Student: The target is FprA, a type A flavoprotein from Methanosarcinales, or possibly one domain of it. Its sequence is: MAKLEIVYFSQLGHTKKMASAIAEGAGSKGVDTTIKPVSMLLSINEIEGTDAIAIGAPTQNSNIPRQVRTLLEKMEGLNLGGMPAAAFGSYGFSGEAPDMISDKLRSMGMDVVGVVRALKKPDETVLAECRKLGEELALKIEG

The starting design is a minibinder of 78 residues: MKRLRLRVAASTIERVARAQGLTADEALGGILYDMVDFGEVPLNDYVTVWNESHVVINRDPETGDVEALVTLIPEDEQ

Computed backbone of the complex, before any changes:
Amino acid sequence: MAKLEIVYFSQLGHTKKMASAIAEGAGSKGVDTTIKPVSMLLSINEIEGTDAIAIGAPTQNSNIPRQVRTLLEKMEGLNLGGMPAAAFGSYGFSGEAPDMISDKLRSMGMDVVGVVRALKKPDETVLAECRKLGEELALKIEG
Amino acid sequence: MKRLRLRVAASTIERVARAQGLTADEALGGILYDMVDFGEVPLNDYVTVWNESHVVINRDPETGDVEALVTLIPEDEQ
């Protein structure tokens, strides 16, 4: 069964809500989805064993949280070329982190299908975009 | 319920407000949101939802720097 791993860092619940909506979208297409905070990843091998990945993070001073940067660094040691990927996150005013994550994933040869951002609490429009992002990830796993 | 005391430089508030087309209070709220969500202040790993409230409790008379109180309320209590 196709698998999507969704990993996020956030102390507020809003990025987690976005992750849930992505999982809902992917699940509607028959993909088995796991959502974890980055602190709950037991091994980088979980990333290597998935068919697609989505990474969510907040922004501060045009920076990604250190734990997410560390995850991305470890992923560079894996063979992830061609894997479908996405980035997302809630933000307070500018929200650069998802774009920065996307750029890093693309540099690893991954197939980034989209980026979704929410100003603070995601509204229904943003949640619908998250569901669509999950659907797009699921469709890309074909093959 | 959790309350955090956070300090933000006046220059940061002004820069964000100008760049984003926000009032000073809106810019402060966004900055505080990012500070909390980013993990600069440790929170309980399994329970936190911000209700987007803050209160200015002090302004430095010399620099204009702001000290604000941020209240975090679990989503199911809002």

Where does it sit on the target?

Tutor: Across several target loops, notably Ser10 to Gly13, Pro58 to Gln60 and Gly92 to Phe93, with Lys17 and Lys120 nearby. The binder presents its second helix and the following loop, assisted by its first helix and strands. All structures and binding effects here are computed, and none of these binders has been made or tested. Each trial substitutes binder residues and is compared with the reference, the best design so far.

Student: The first trial combines Gln20His, in the first helix against target Phe93, with Glu40Asp, in the loop against target Gln60. How does it fare?

Tutor: It is a much poorer predicted binder, with no reliable placement on the target. Shortening the acid may cost it reach, but the two effects cannot be separated.

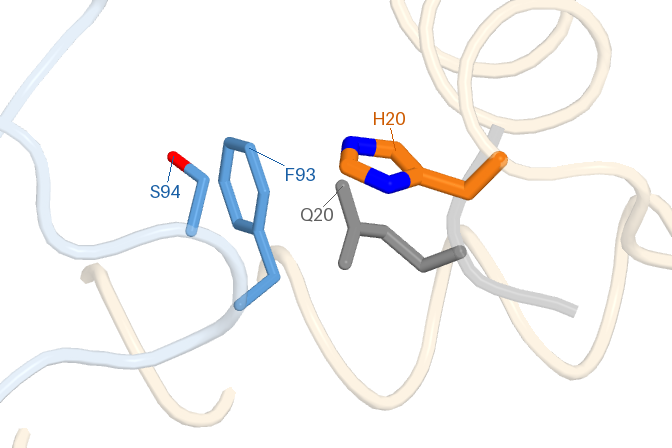
Gln20His near target Phe93 and Ser94, overlaid on the earlier pose, with the old side chain gray, the new one orange and target residues blue. Dashes in these pictures mark polar contacts in a single prediction; the text follows the consensus of the predictions, so the two can differ.

Student: What about Tyr46Glu in the loop and Asn51Asp in the second strand? Neither old residue touches the target consistently.

Tutor: They are predicted to weaken binding greatly, leaving the pose uncertain. The contacts do not explain why.

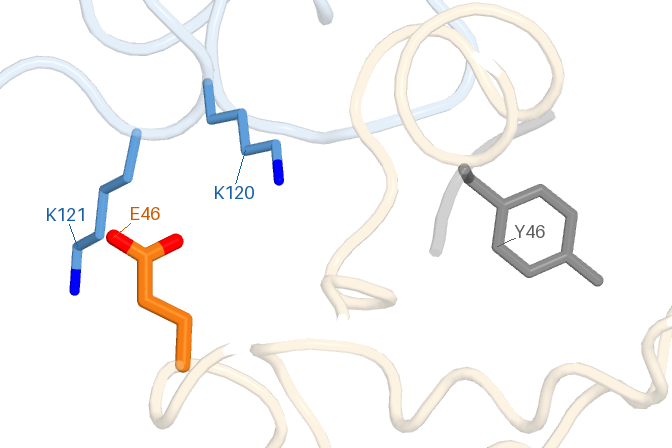
Tyr46Glu overlaid on the earlier pose, with target Lys120 and Lys121.

Student: Next are Val41Tyr and Glu52Ile. Loop residue Val41 hydrogen-bonds through its backbone to target Gln11, while strand residue Glu52 grazes target His14 and Lys120.

Tutor: This is a far better predicted binder and becomes the reference. Tyr41 only brushes Gln11 and Ile52 has no persistent partner, but binder Val49 now meets target Lys17, and binder Asn51 hydrogen-bonds to target Lys121. The benefit may be indirect, through how the loop and strand settle.

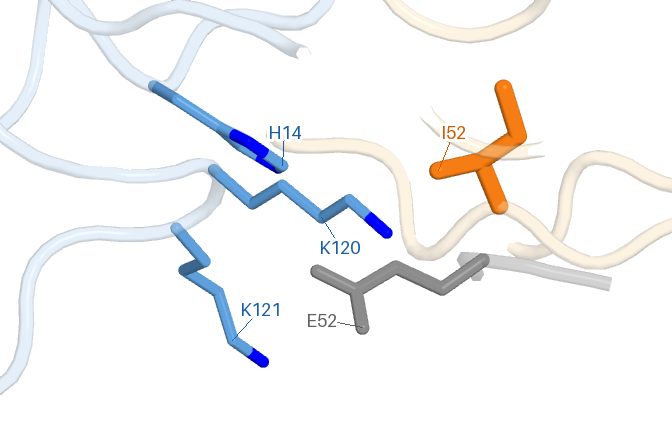
Glu52Ile with target His14, Lys120 and Lys121.

Student: Now Gln20His, Pro42Tyr and Tyr46Glu. In this reference, Gln20 touches target Phe93 and Ser94, and loop residue Pro42 skims Gln11. Tyr46 lies against target Pro37 and Met40 and hydrogen-bonds to Ser39 and Lys16.

Tutor: The combination is predicted to be strongly deleterious. Glu46 keeps those hydrogen bonds and adds one to target Tyr8, but loses Met40. His20 loses Ser94, and Tyr42 finds no lasting partner. Glutamate plausibly covers the nonpolar patch less well than a ring, though any of the three could contribute.

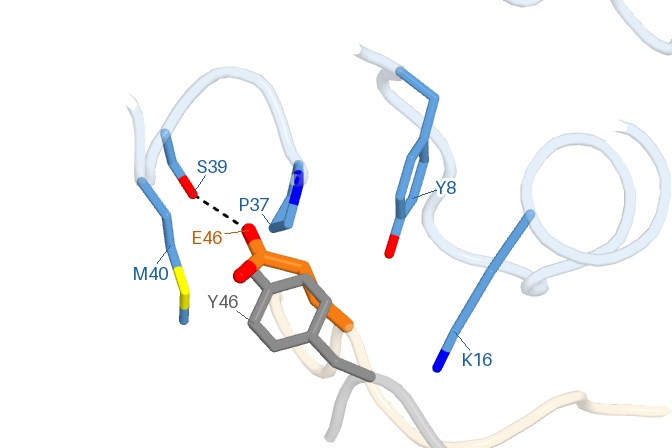
Tyr46Glu with target Tyr8, Lys16, Pro37, Ser39 and Met40.

Student: And Val47Ala with Glu75Asp, both in loops? Val47 grazes target Lys16, and Glu75 forms salt bridges with target Lys17 and Lys121.

Tutor: Predicted binding is much weaker. Ala47 still grazes Lys16 and Asp75 retains both bridges, so the contacts offer no clear explanation.

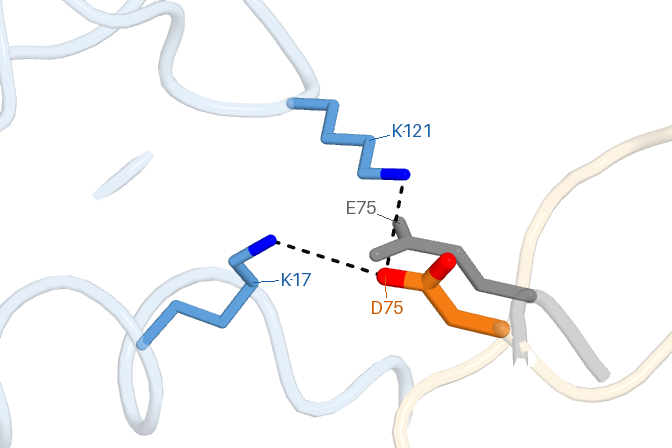
Glu75Asp with target Lys17 and Lys121.

Student: Asp34Tyr and Phe38Met fall in the second helix. Asp34 touches target Phe93 and hydrogen-bonds to the Gly92 backbone; Phe38 rests against target Pro58, Thr59, Gln60 and Pro65.

Tutor: The pair is predicted to weaken binding sharply, and no dependable pose emerges. Tyrosine may be too bulky to replace a small acid beside the target backbone, although Met38 could also matter.

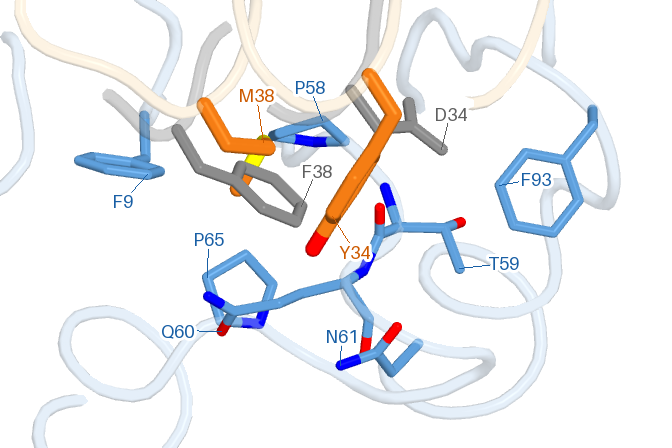
Phe38Met and Asp34Tyr overlaid on the earlier pose, with target Pro58, Thr59, Gln60, Pro65 and Phe93.

Student: What of Tyr33Phe and Asp37Tyr, in the same helix? Tyr33 nestles among target Leu12, His14, Tyr91, Gly92 and Lys120, hydrogen-bonding to His14 and Ser90. Asp37 bonds to target Ser10 and the backbone of Gln11 and Leu12.

Tutor: That gives a far poorer predicted binder without a settled position. Removing the hydroxyl and the carboxylate probably strips out hydrogen bonds that orient the helix.

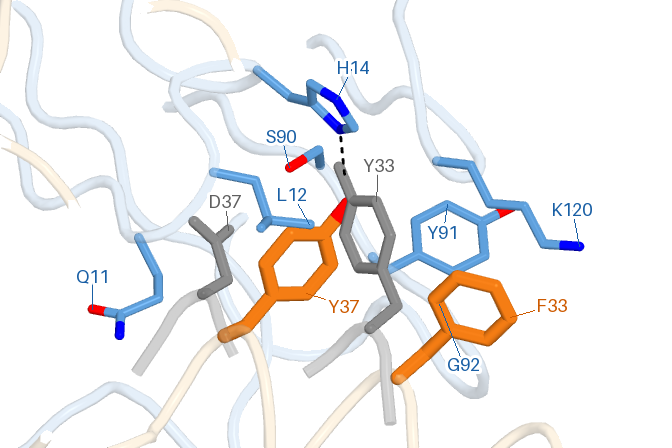
Asp37Tyr and Tyr33Phe with target Gln11, Leu12, His14, Ser90 and Tyr91.

Student: Then Tyr33Lys with Trp50Glu? Tyr33 has the partners just described. Trp50, in the second strand, covers target Leu12 and makes backbone hydrogen bonds to Leu12 and His14.

Tutor: These are predicted to be highly deleterious, and the pose becomes unreliable. Both rings around Leu12 give way to charged groups, which likely suit its hydrocarbon side chain poorly.

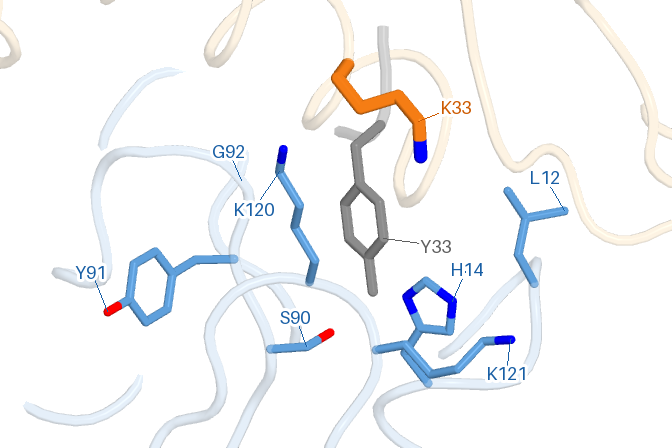
Tyr33Lys with target Leu12, His14, Ser90, Tyr91 and Lys120.

Student: How about Gly29Trp and Tyr41Leu? Gly29, in the second helix, only skims target Lys120, as Tyr41 does Gln11.

Tutor: The variant is a much poorer predicted binder and cannot be placed with confidence. Those light contacts explain little, though tryptophan may not fit where glycine does.

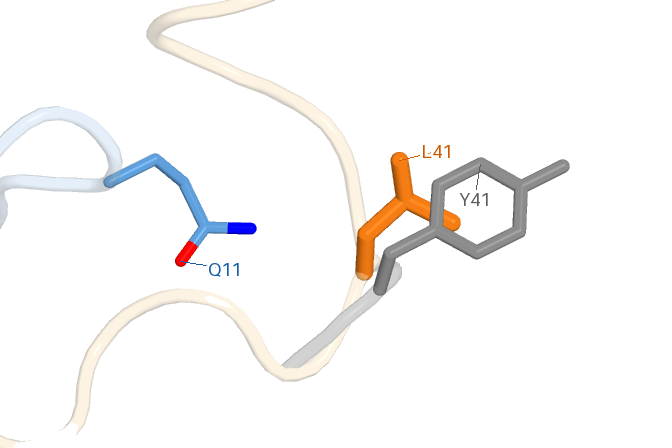
Tyr41Leu with target Gln11.

Student: Suppose Asp34Tyr accompanies Tyr41Ser, changing the residue at target Gly92 and Phe93 and the one brushing Gln11.

Tutor: Binding is predicted to weaken greatly, with no trustworthy pose. Tyr34 recurs with a different companion, which adds to the suspicion against it without isolating it.

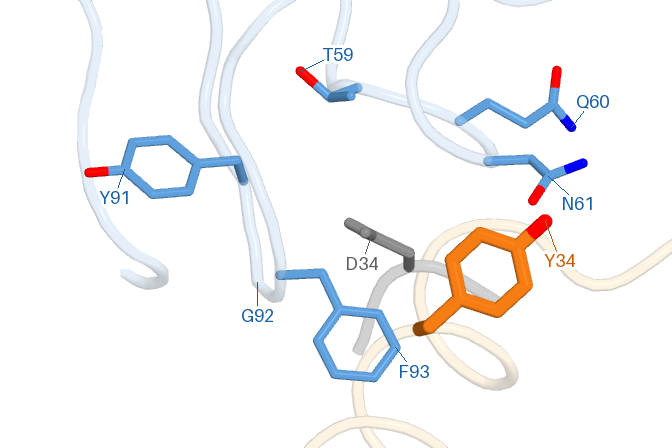
Asp34Tyr with target Thr59, Gln60, Gly92 and Phe93.

Student: And Asp34Ile with Trp50Tyr, again at target Gly92 and Phe93, and over target Leu12?

Tutor: The predicted effect is strongly deleterious, and the placement is unresolved. Isoleucine's side chain cannot hydrogen-bond to Gly92, and tyrosine may cover Leu12 less fully than tryptophan.

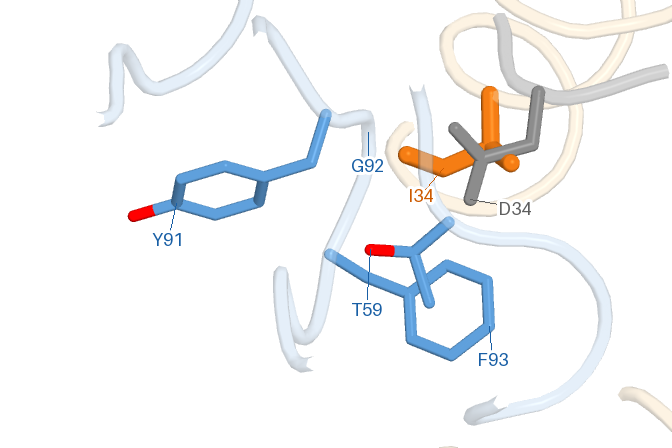
Asp34Ile overlaid on the earlier pose, with target Thr59, Tyr91, Gly92 and Phe93.

Student: The next trial has Gln20His, Asp34Glu and Phe38Gly. The old residues touch target Phe93 and Ser94, Gly92 and Phe93, and Pro58 to Gln60 plus Pro65, respectively.

Tutor: Together they are predicted to strengthen binding, and all three enter the reference. His20 keeps its partners. Glu34 reaches Thr59 and hydrogen-bonds to the backbones of both Gly92 and Phe93, while the Gly38 backbone bonds to Gln60. Binder Asp37 gains a hydrogen bond to target Ser90, although binder Ile31 loses Phe93. Removing the ring at 38 may let the helix seat differently, but no substitution can take sole credit.

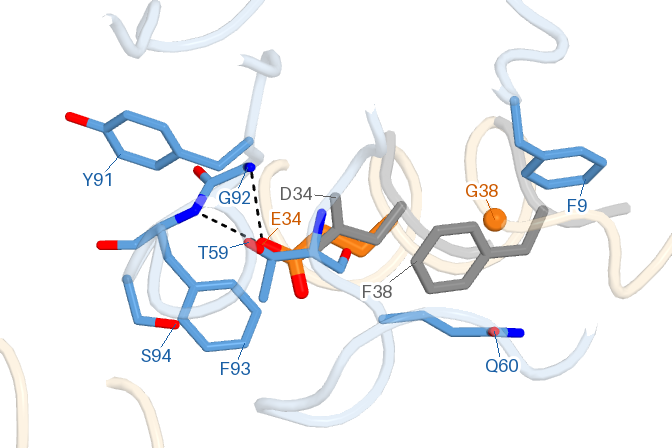
Asp34Glu and Phe38Gly with target Thr59, Gln60, Gly92 and Phe93.

Student: What happens with Glu34Asp and Asn51Asp? Glu34 has those backbone bonds to target Gly92 and Phe93, and Asn51 hydrogen-bonds to target Lys121.

Tutor: This is a better predicted binder, so both carry forward. Asp51 makes a salt bridge with Lys121, a plausible source of the gain. Asp34 keeps the Gly92 bond but not the Phe93 one, and binder Ile31 regains Phe93. Asp51 and His20 each appear earlier in poorer designs, so an outcome cannot be charged to every substitution in the trial.

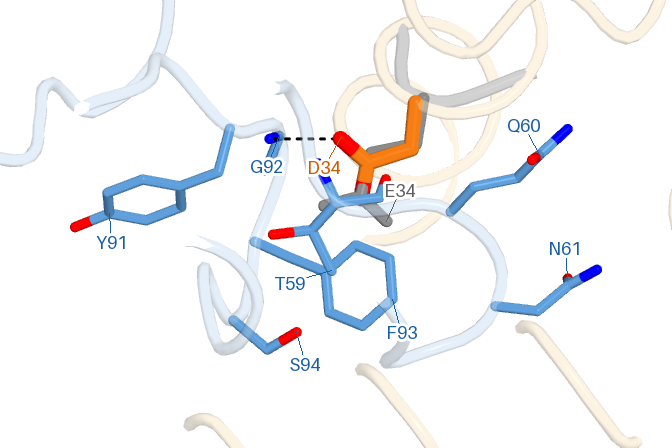
Glu34Asp with target Thr59, Gly92 and Phe93.

Student: Now Ile52Glu and Glu75Asp. Ile52 currently touches target Leu12, and Glu75 bridges target Lys17 and Lys121.

Tutor: They are predicted to weaken binding substantially. Neither new residue holds a steady contact. Binder Glu40 gains a salt bridge to target Arg66, but the backbone bonds of binder Val36, Leu43 and Tyr46 disappear. A charge may be unwelcome beside Leu12, and the shorter acid may reach the lysines less reliably.

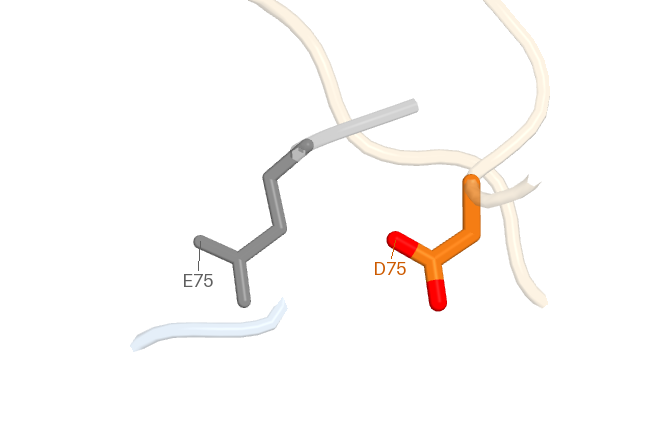
Glu75Asp with the old binder laid onto the new pose and no target residue near enough to draw.

Student: What about Asp34Tyr with Asp37Ser? Asp34 bonds to target Gly92; Asp37 bonds to target Gln11, Leu12 and Ser90.

Tutor: The result is a far poorer predicted binder with no convincing pose. Both acids facing the target backbone are gone, and serine is probably too short to substitute at 37.

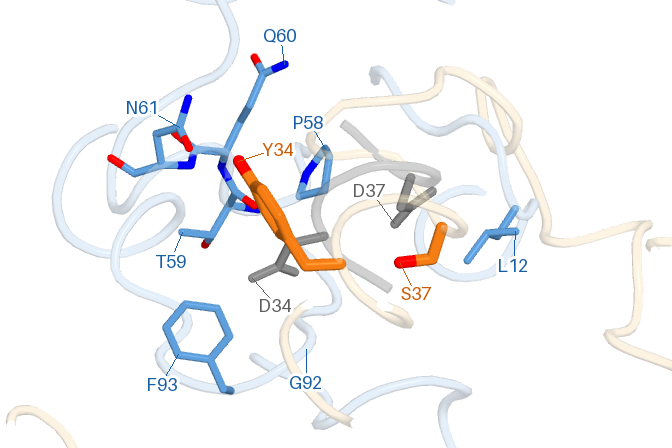
Asp37Ser and Asp34Tyr overlaid on the earlier pose, with target Leu12, Pro58, Gly92 and Phe93.

Student: Then Gly30Leu, Asp45Leu and Tyr46Asp? Gly30, in the second helix, grazes target Gly92 and Phe93, and loop residue Asp45 grazes Gln11. Tyr46 contacts target Lys16, Pro37 and Ser39.

Tutor: The set is predicted to be severely deleterious, leaving no clear binding position. Leu30 may crowd the target loop, and Asp46 gives up the ring against Pro37, but their shares are unknown.

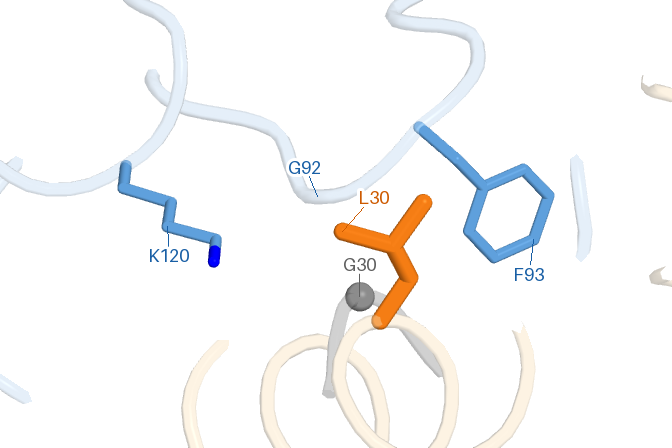
Gly30Leu with target Gly92, Phe93 and Lys120.

Student: How do Tyr41Arg and Pro42Ser fare? The Tyr41 backbone now hydrogen-bonds to target Gln11, which Pro42 skims.

Tutor: They are predicted to weaken binding. Arg41 preserves the backbone bond, while Ser42 has no steady partner. Binder Glu40 gains target Arg66, but binder Val36 loses its bond to Gln11 and Ile52 loses Leu12. Replacing proline may loosen the loop, though the mixed contacts leave the cause open.

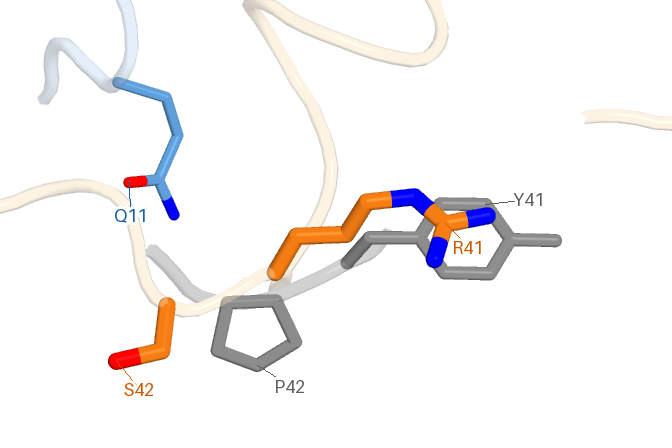
Tyr41Arg and Pro42Ser with target Gln11.

Student: Consider Asp37Glu and Leu43Val. Asp37 touches target Leu12 and Pro58 and hydrogen-bonds to Gln11, Leu12 and Ser90. Loop residue Leu43 leans on Gln11 and bonds to it through its backbone.

Tutor: The pair is predicted to be beneficial and joins the reference. Glu37 keeps those partners and adds hydrogen bonds to target Ser10, Thr15 and the backbone of His14 and Thr15. Val43 still touches Gln11 without the bond. Binder Tyr33 gains a bond to the target Lys120 backbone, and binder Glu40 bridges Arg66. The longer acid probably reaches further toward the start of the target helix, where exposed backbone NH groups suit a negative charge, though Val43 may contribute too.

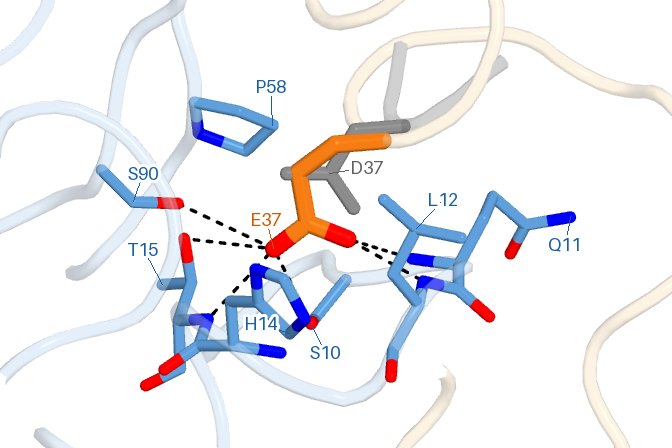
Asp37Glu with target Ser10, Gln11, Leu12, His14, Thr15 and Ser90.

Student: And Val16Ala, Glu37Leu and Tyr46Asp? Val16, in the first helix, touches target Phe93, Glu37 holds that network, and Tyr46 contacts target Lys16, Pro37, Ser39 and Met40.

Tutor: This is a much poorer predicted binder whose pose is undetermined. Leucine cannot make the carboxylate's hydrogen bonds, and the other substitutions shrink nonpolar surfaces, so all three may hurt.

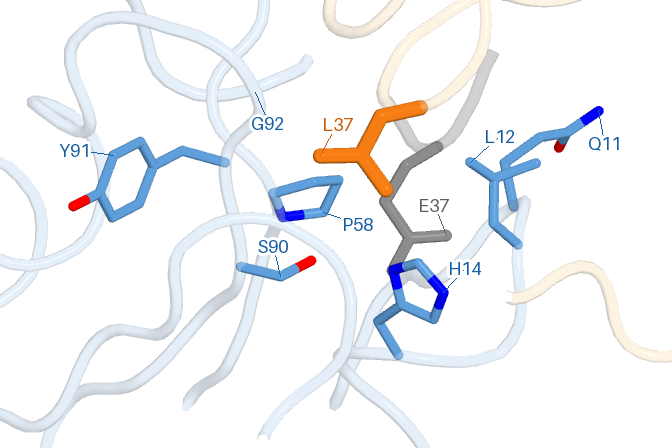
Glu37Leu with target Gln11, Leu12, His14, Pro58 and Ser90.

Student: Which design is best overall?

Tutor: The one carrying Gln20His, Asp37Glu, Phe38Gly, Val41Tyr, Leu43Val, Asn51Asp and Glu52Ile, with position 34 back at aspartate. It is a far better predicted binder than the start, with a confidently modelled interface: MKRLRLRVAASTIERVARAHGLTADEALGGILYDMVEGGEYPVNDYVTVWDISHVVINRDPETGDVEALVTLIPEDEQ

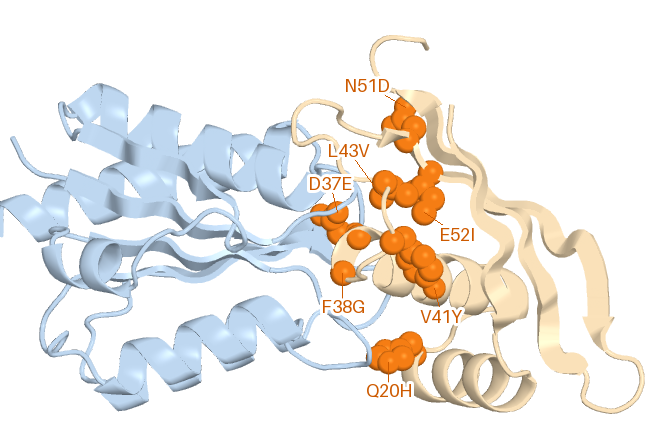
The final complex, with the target pale blue, the binder pale orange and side chains differing from the start as orange spheres.

Student: So what does this target want from a binder?

Tutor: The predictions favor acids in the second helix: glutamate at binder position 37, reaching into target Ser10 to Thr15, and aspartate or glutamate at 34, facing Gly92. Beside them, Tyr33 supplies both a ring and a hydroxyl for target His14 and Ser90.

Around that polar center, they favor nonpolar cover: binder Trp50 and Ile52 at target Leu12, Val16 and Ile31 at Phe93, and Tyr46 at Pro37 and Met40. Binder Asp51 and Glu75 complement the target lysines. The best design also has glycine at 38 and tyrosine at 41, though direct contacts say little about the latter's value.

The predictions disfavor losing the acid at 34 or 37, replacing the rings at 33, 46 or 50 with charges, enlarging Gly29 or Gly30, and shortening Glu75. Since every trial combines substitutions, each of these preferences remains an inference.